The starting design was a helical minibinder of 71 residues, set against the transcription regulator PadR N-terminal domain-containing protein. All structures described here were computed, and every effect on binding is a prediction drawn from them, not a measurement.

Target sequence: MEATQLLKGVLDAAVLAVVQREDGYGYDVVRRLREAGLEEVGDASVYGTLRRLYAAGALSTYVVPSDDGPHRKYYSVTPSGEQVLEQQREDWRSFSSIITALITPGAGHDTTVGAPRPAAAKGAGA

Starting binder sequence: GLREERREARRALRRFVRDYKAYLLENGLDDSRDEIRAEVRDDMRDFLNDYVTAAIGDDLLADLEEFIAEL

Here is the predicted structure of the unmutated complex.
């Protein structure tokens, strides 16, 4: 299964969310997406997404000098990008709740002990 | 060291170009070939600057043009 195919609808939001937490240069964003579990995301997909979001006004850039290497282009989320991300987050919350209810029959109603549910919910409050 | 870092950066650039073909298929091919090459070159240059020290950049710049010719 190709993870990038599954990401087509949400990669913009994932990139914006990563940059909103902390400004980053392009490969830093790639690393953070992979650390979050999107291990097969392509470098080119991330760089192309950053370029599109910049062109749409959702990201801004600045250059940071380096003592040891080339200057790096850092990305920051603009107010427009924050609005886009907030909209996408709310849409995802609604959509994922609907899908979860449909595909997890009896997860909250199961009378059998040990009908496991992924522990992802315990990480949501951090 | 620097030799291993250079070899890894070169492999990463090759992967980047191959991944770009998939990216173009996903996002359409409405731009002209010259515009696509310019976009790839810009994105690869940003990637290179993120990934390597300036000291090894000249050899990799020659590789970049060679890799873009694959498109």
């Amino acid at each position: 299964m190709e993870a990038t195919q599954l990401l087509k609808g949400v990669l913009d939001a994932a990139v914006l969310a990563v940059v909103q937490r902390e400004d980053g240069y392009g490969y830093d964003v790639v690393r953070r997406l992979r650390e979050a579990g999107l291990e097969e995301v392509g470098d080119a997909s991330v760089y192309g997404t950053l370029r599109r979001l910049y062109a749409a006004g959702a990201l801004s850039t600045y250059v940071v000098p380096s003592d040891d290497g080339p200057h790096r282009k850092y990305y920051s989320v603009t107010p427009s990008g924050e609005q886009v991300l907030e909209q996408q987050r709310e849409d995802w919350r609604s959509f994922s709740s609907i899908i979860t209810a449909l595909i997890t029959p009896g997860a909250g109603h199961d009378t059998t002990v040990g009908a496991p549910r992924p522990a992802a919910a315990k990480g949501a409050g951090a | 060291g620097l030799r291993e870092e250079r070899r890894e950066a070169r492999r990463a650039l090759r992967r980047f170009v191959r991944d770009y073909k998939a990216y173009l298929l996903e996002n359409g091919l409405d731009d002209s070939r010259d515009e696509i090459r310019a976009e790839v070159r810009d994105d690869m240059r940003d990637f290179l600057n993120d990934y390597v020290t300036a000291a090894i950049g000249d050899d990799l710049l020659a590789d970049l043009e060679e890799f873009i010719a694959e498109l």

The binder's first helix laid Phe16, Tyr20 and Tyr23 along a helical stretch of the target running from Asp43 to Arg52. The second helix supplied acids: Glu39 and the binder's own Asp43 formed salt bridges with target Arg51, Asp46 paired with target Lys73, and Asp50 made hydrogen bonds around target Gly26, Tyr27 and Tyr47. Binder Phe47 and Tyr51 rested against target Tyr27, while binder Asn49 and Ala54 met a target loop at Pro70.

The first candidate, D50K, was predicted to bind the target far worse than the starting design. Binder Asp50 had lain against target Tyr25 and hydrogen-bonded to Tyr47 and the backbone of Gly26 and Tyr27, with a further backbone hydrogen bond to Arg72. Lysine is longer, positively charged and unable to accept hydrogen bonds as a carboxylate does, which probably explains why no reliable binding arrangement emerged.

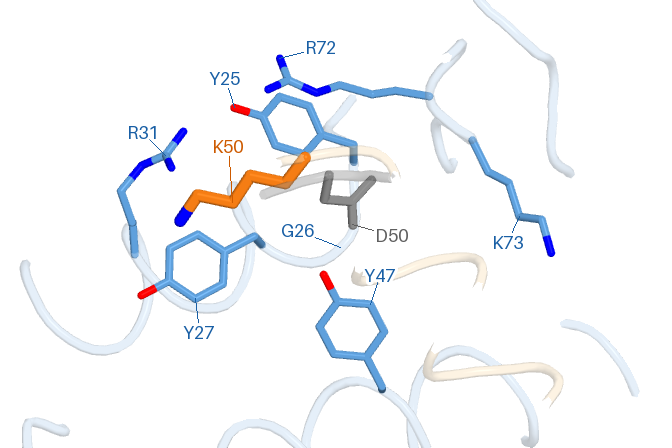
D50K laid onto the earlier pose, with the old side chain in gray, the new one in orange and target residues, including Tyr25, Gly26, Tyr27 and Tyr47, in blue. Dashes in these pictures mark polar contacts in a single prediction; the discussion ignores those that don't recur across predictions.

With D50V, the binder was expected to hold the target less tightly. Valine touched target Tyr27 but made none of the aspartate's hydrogen bonds, and the binder shifted. Its Tyr20 moved from target Ala44 to Tyr47 and Gly48, its Asn27 reached target Arg52, and its Tyr20 and Asp43 both lost their polar links to target Arg51. The new packing apparently could not repay these losses.

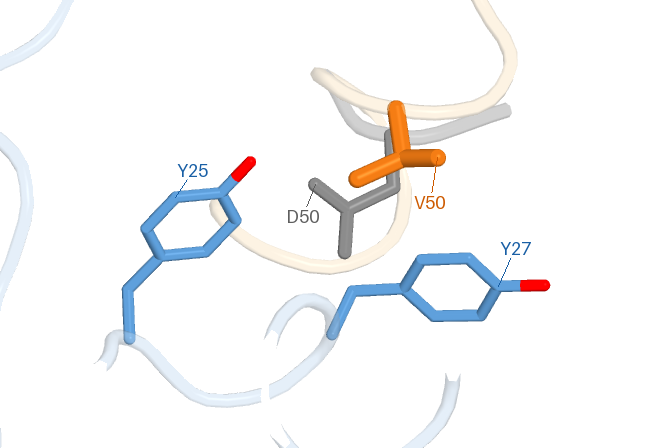
D50V beside target Tyr25 and Tyr27, with the old binder laid onto the new pose.

The F16I candidate was compared with the incumbent, still the starting design, and its predicted binding was judged far worse. From the first helix, Phe16 had covered target Asp43, Ala44 and Tyr47; with isoleucine, the binder could not be placed with confidence. Hydrophobic character alone seemed insufficient, perhaps because a short, branched side chain lacks the reach and flat face of a ring.

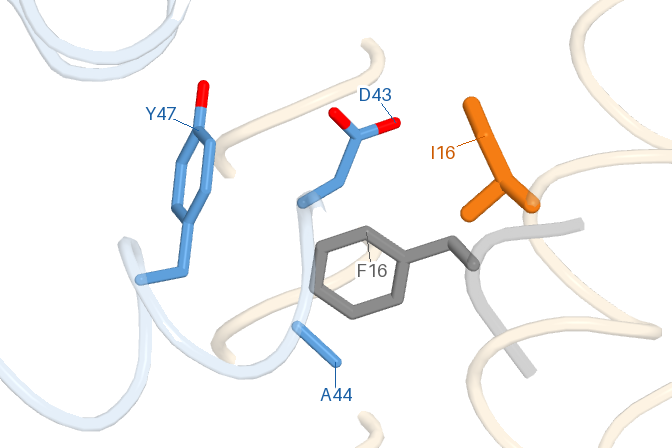
F16I with target Asp43, Ala44 and Tyr47.

In computed binding, the Y51D variant was severely impaired. Tyr51, on the binder's second helix, had leaned on target Tyr27, and the variant had no dependable fit. A likely cause was the cost of stripping water from a carboxylate next to an aromatic ring, directly beside the already negative Asp50.

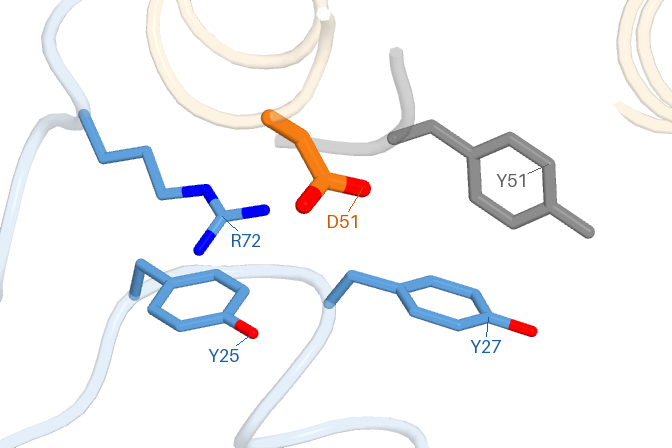
Y51D laid onto the earlier pose, near target Tyr25, Tyr27 and Arg72.

The Y23S variant was predicted to bind worse. Tyr23 of the first helix had made contact with target Ser45 and a hydrogen bond to Arg52, whereas serine kept no lasting contact. Both side chains carry a hydroxyl, but serine presumably held it too close to the helix to span the gap.

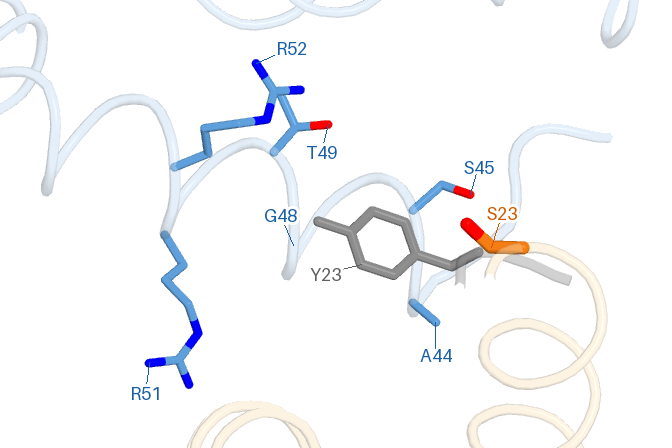
Y23S with nearby target residues, including Ser45, Gly48 and Arg52.

With D50L/T53H, the modelled binder appeared to bind far less tightly. Leucine removed the carboxylate of Asp50, histidine replaced a loop threonine that had only grazed target Asp68, Gly69 and Pro70, and no convincing complex resulted. The earlier substitutions at position 50 cast suspicion on the leucine, although this pair could not separate the two effects.

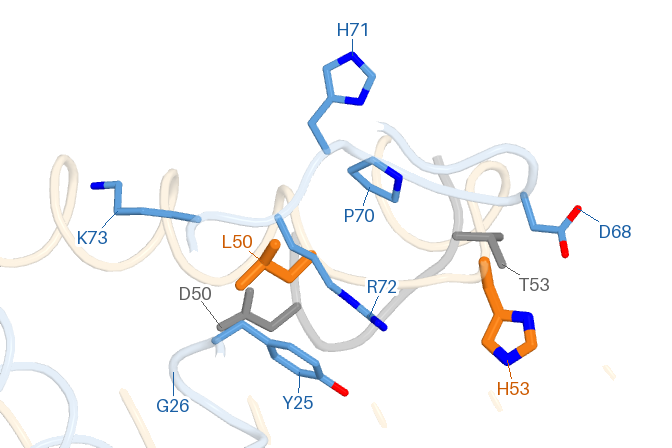
D50L/T53H laid onto the earlier pose, near target Tyr25, Gly26, Asp68, Pro70 and Arg72.

The T53L candidate was weighed against the incumbent, and its predicted binding was judged about equivalent. Leucine merely brushed target Pro70. Elsewhere, binder Tyr20 lost its hydrogen bond to target Arg51, and binder Glu39 exchanged its salt bridge with that arginine for a backbone hydrogen bond. Position 53 seemed too peripheral for extra hydrophobic bulk to matter, and threonine was retained.

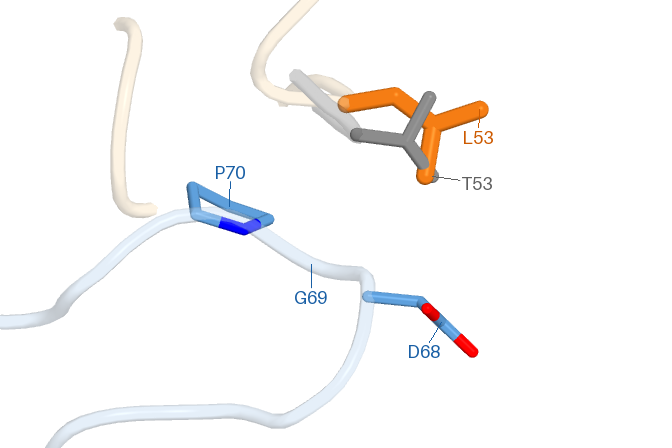
T53L beside target Asp68, Gly69 and Pro70.

For the D50L variant, predicted binding was greatly impaired. Even with Thr53 intact, the binder found no trustworthy position, so the histidine was not needed to explain the earlier double substitution. Leucine resembles aspartate in outline, which suggested that the site around target Gly26 and Tyr27 required hydrogen-bond acceptors as well as a suitable shape.

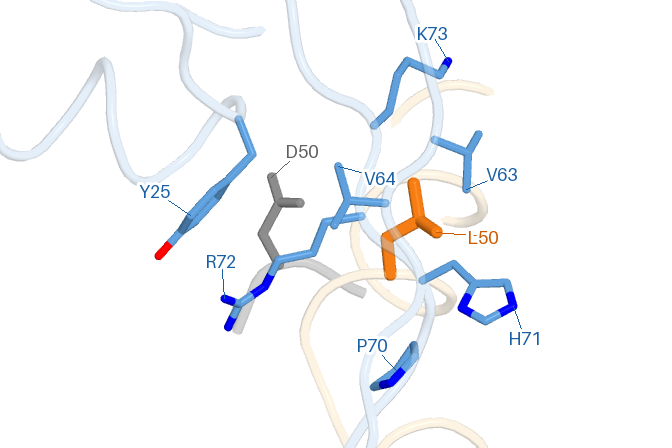
D50L laid onto the earlier pose, near target Tyr25, Pro70, His71, Arg72 and Lys73.

The D46R/D50G variant was computed to bind far worse, and its placement was uncertain. Arginine put a positive charge where binder Asp46 had paired with target Lys73 and touched Tyr47, while glycine removed the side chain at position 50 altogether. Charge repulsion and lost hydrogen bonds were both plausible causes, and neither was isolated.

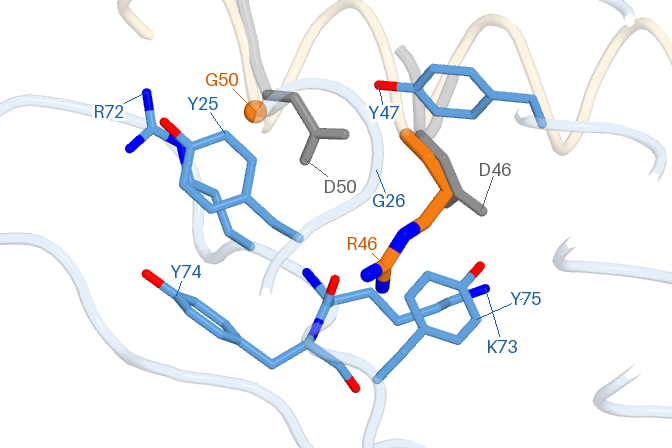
D46R/D50G laid onto the earlier pose, near target Tyr25, Gly26, Tyr47 and Lys73.

With D50W/T53N, the binder was expected to bind much less tightly. No well-defined complex was obtained. A bulky indole could hardly reproduce the close approach of Asp50 to the target backbone, and it seemed a likelier cause than the modest change in the binder's loop, though asparagine was not tried alone.

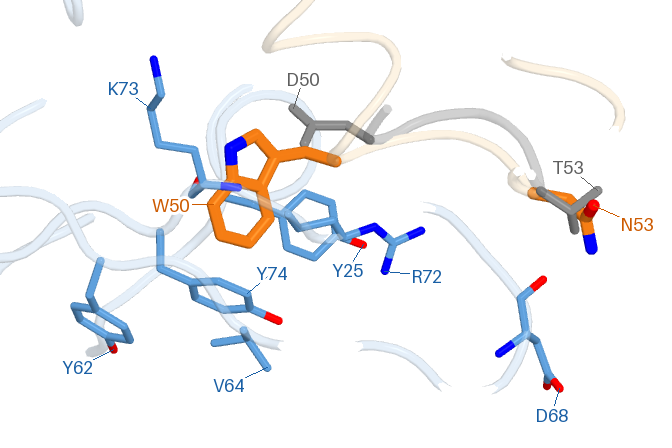
D50W/T53N laid onto the earlier pose, near target Tyr25, Asp68, Arg72 and Lys73.

Set against the incumbent, the N49Y candidate was judged better in predicted binding. This second-helix position met target Pro70 both before and after, and an aromatic face may have suited the proline ring better than a small amide did. Binder Tyr20 also gained contact with target Gly48, Tyr23 hydrogen-bonded to that glycine's backbone, and Asp50 settled against target Tyr27. In return, binder Asp43 and Asp46 drew away from target Tyr47, and the backbone hydrogen bond between Asp50 and target Arg72 was lost. N49Y became the incumbent.

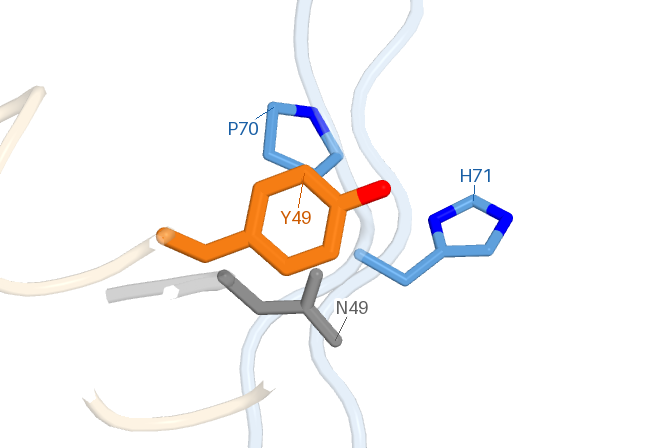
N49Y beside target Pro70 and His71.

On that background, modelled binding of the F16V/N27Q variant was heavily impaired, and it could not be reliably seated on the target. Both substitutions lay in the first helix, where Asn27 had scarcely reached target Lys8 but Phe16 had pressed on target Asp43, Ala44 and Tyr47. Loss of the ring would agree with the F16I result, although a contribution from glutamine could not be excluded.

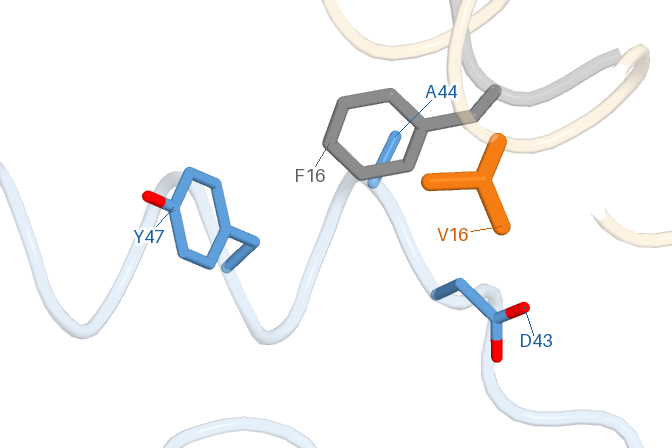
F16V with target Asp43, Ala44 and Tyr47.

The D43A/Y51T variant was predicted to bind better than the incumbent. Alanine at binder position 43 gave up the salt bridge to target Arg51, but Asp46, a helical turn away, formed one in its place and gained packing against target Tyr47 and Lys73. Thr51 preserved the contact with target Tyr27, while Asp50 lost its packing on that residue and binder Thr53 lost a hydrogen bond to target Arg72. Neither substitution could be credited alone, but position 51 evidently did not need a ring in this setting, which supported charge as the trouble with Y51D. Both were carried forward alongside N49Y.

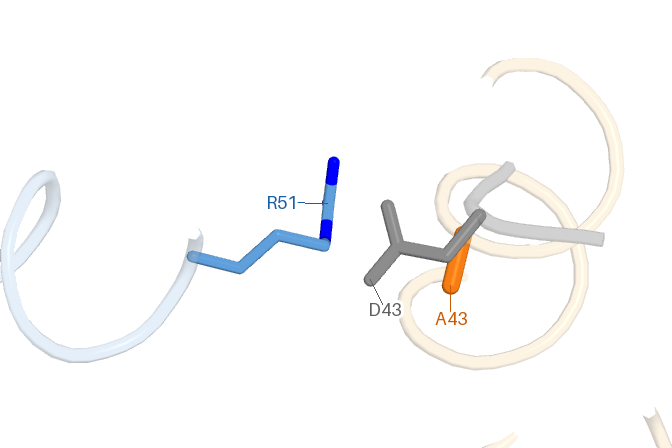
D43A beside target Arg51.

With M44G added, the modelled binder appeared to bind more tightly still. Neither methionine nor glycine at this second-helix position made sustained contact with the target, and the contact with target Pro70 simply passed from binder Val52 to Ala54. The contacts did not explain the gain, and glycine ordinarily destabilizes a helix. This candidate became the incumbent.

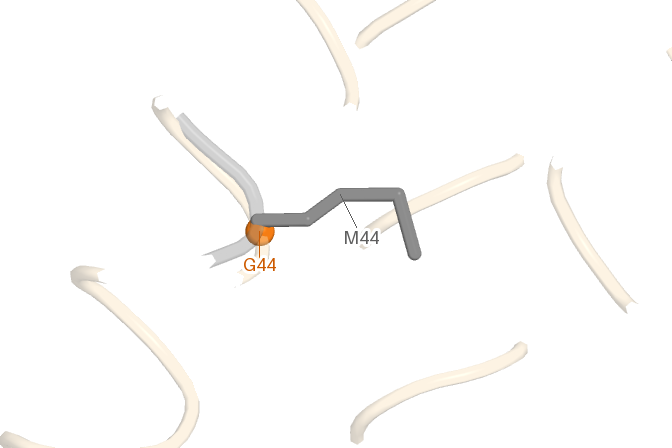
M44G, with no target residue close enough to be drawn.

The G57L candidate was compared with the new incumbent, and its computed binding was judged much the same. Leucine reached from the third helix to target Pro70, where glycine had made no stable contact, but binder Ala54 lost its hold on that proline. One contact seemed only to replace another, and the substitution was not kept.

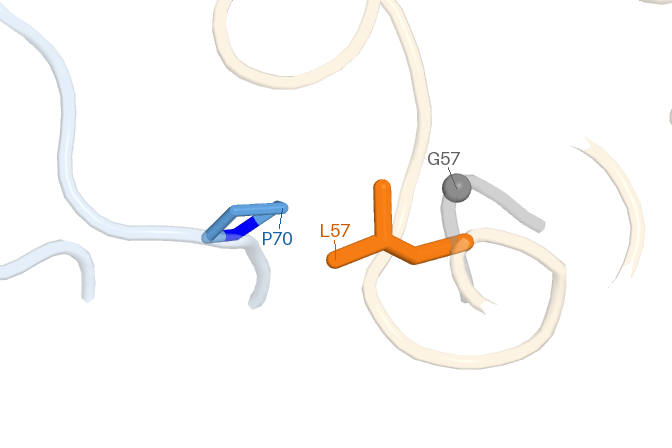
G57L beside target Pro70.

In predicted binding, the Y49N reversion was essentially unchanged. Both residues lay against target Pro70, and a backbone hydrogen bond to target Arg72 gave way to a hydrogen bond from asparagine to the backbone of His71. That exchange may have offset the loss of the ring, and the earlier advantage of tyrosine seemed to depend on the surrounding sequence. The incumbent kept Tyr49.

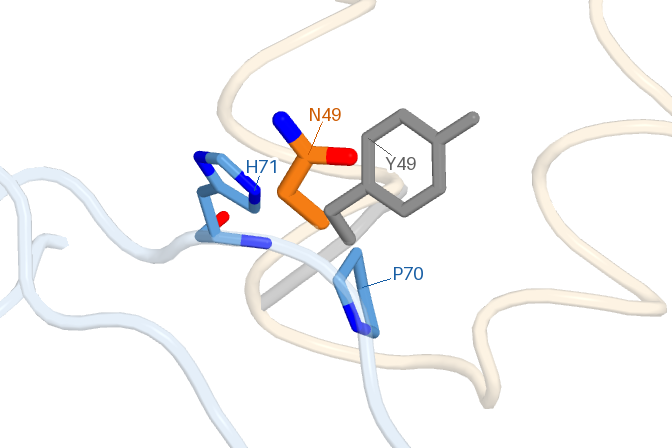
Y49N beside target Pro70 and His71.

The best design overall was D43A/M44G/N49Y/Y51T, which had a confidently modelled interface and was predicted to bind far better than the start.

Its sequence: GLREERREARRALRRFVRDYKAYLLENGLDDSRDEIRAEVRDAGRDFLYDTVTAAIGDDLLADLEEFIAEL

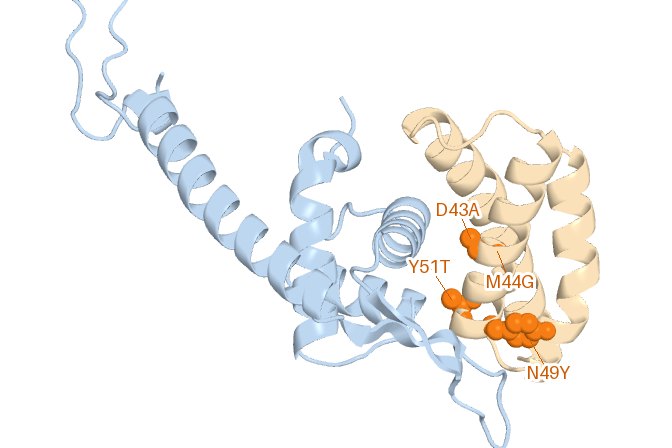
The whole final complex, with the target in pale blue, the binder in pale orange and the side chains that differ from the start as orange spheres.

Above all, the predictions favored aspartate at binder position 50, hydrogen-bonded to target Tyr47 and the backbone of Gly26 and Tyr27; every candidate that replaced it fared worse. They also favored aromatic side chains along the target helix bearing Ala44, Tyr47 and Gly48. Substitutions supported this for binder Phe16 and Tyr23, while the case for Tyr20 and Phe47 rested on contacts alone. Acids suited the target's basic residues, with binder Glu39 and Asp42 finally pairing with Arg51 and Asp46 with Lys73, although the acid at binder position 43 was dispensable alongside Y51T.

Binder position 51 accepted a neutral tyrosine or threonine against target Tyr27, and position 49 accepted tyrosine or, in the final background, asparagine against target Pro70. Glycine at binder position 44 was favored for no evident reason, and leucine at 53 or 57 brought no gain. The changes to avoid, on these predictions, were replacing Asp50, trading Phe16 for a branched aliphatic residue, shortening Tyr23 to serine and placing an acid at position 51.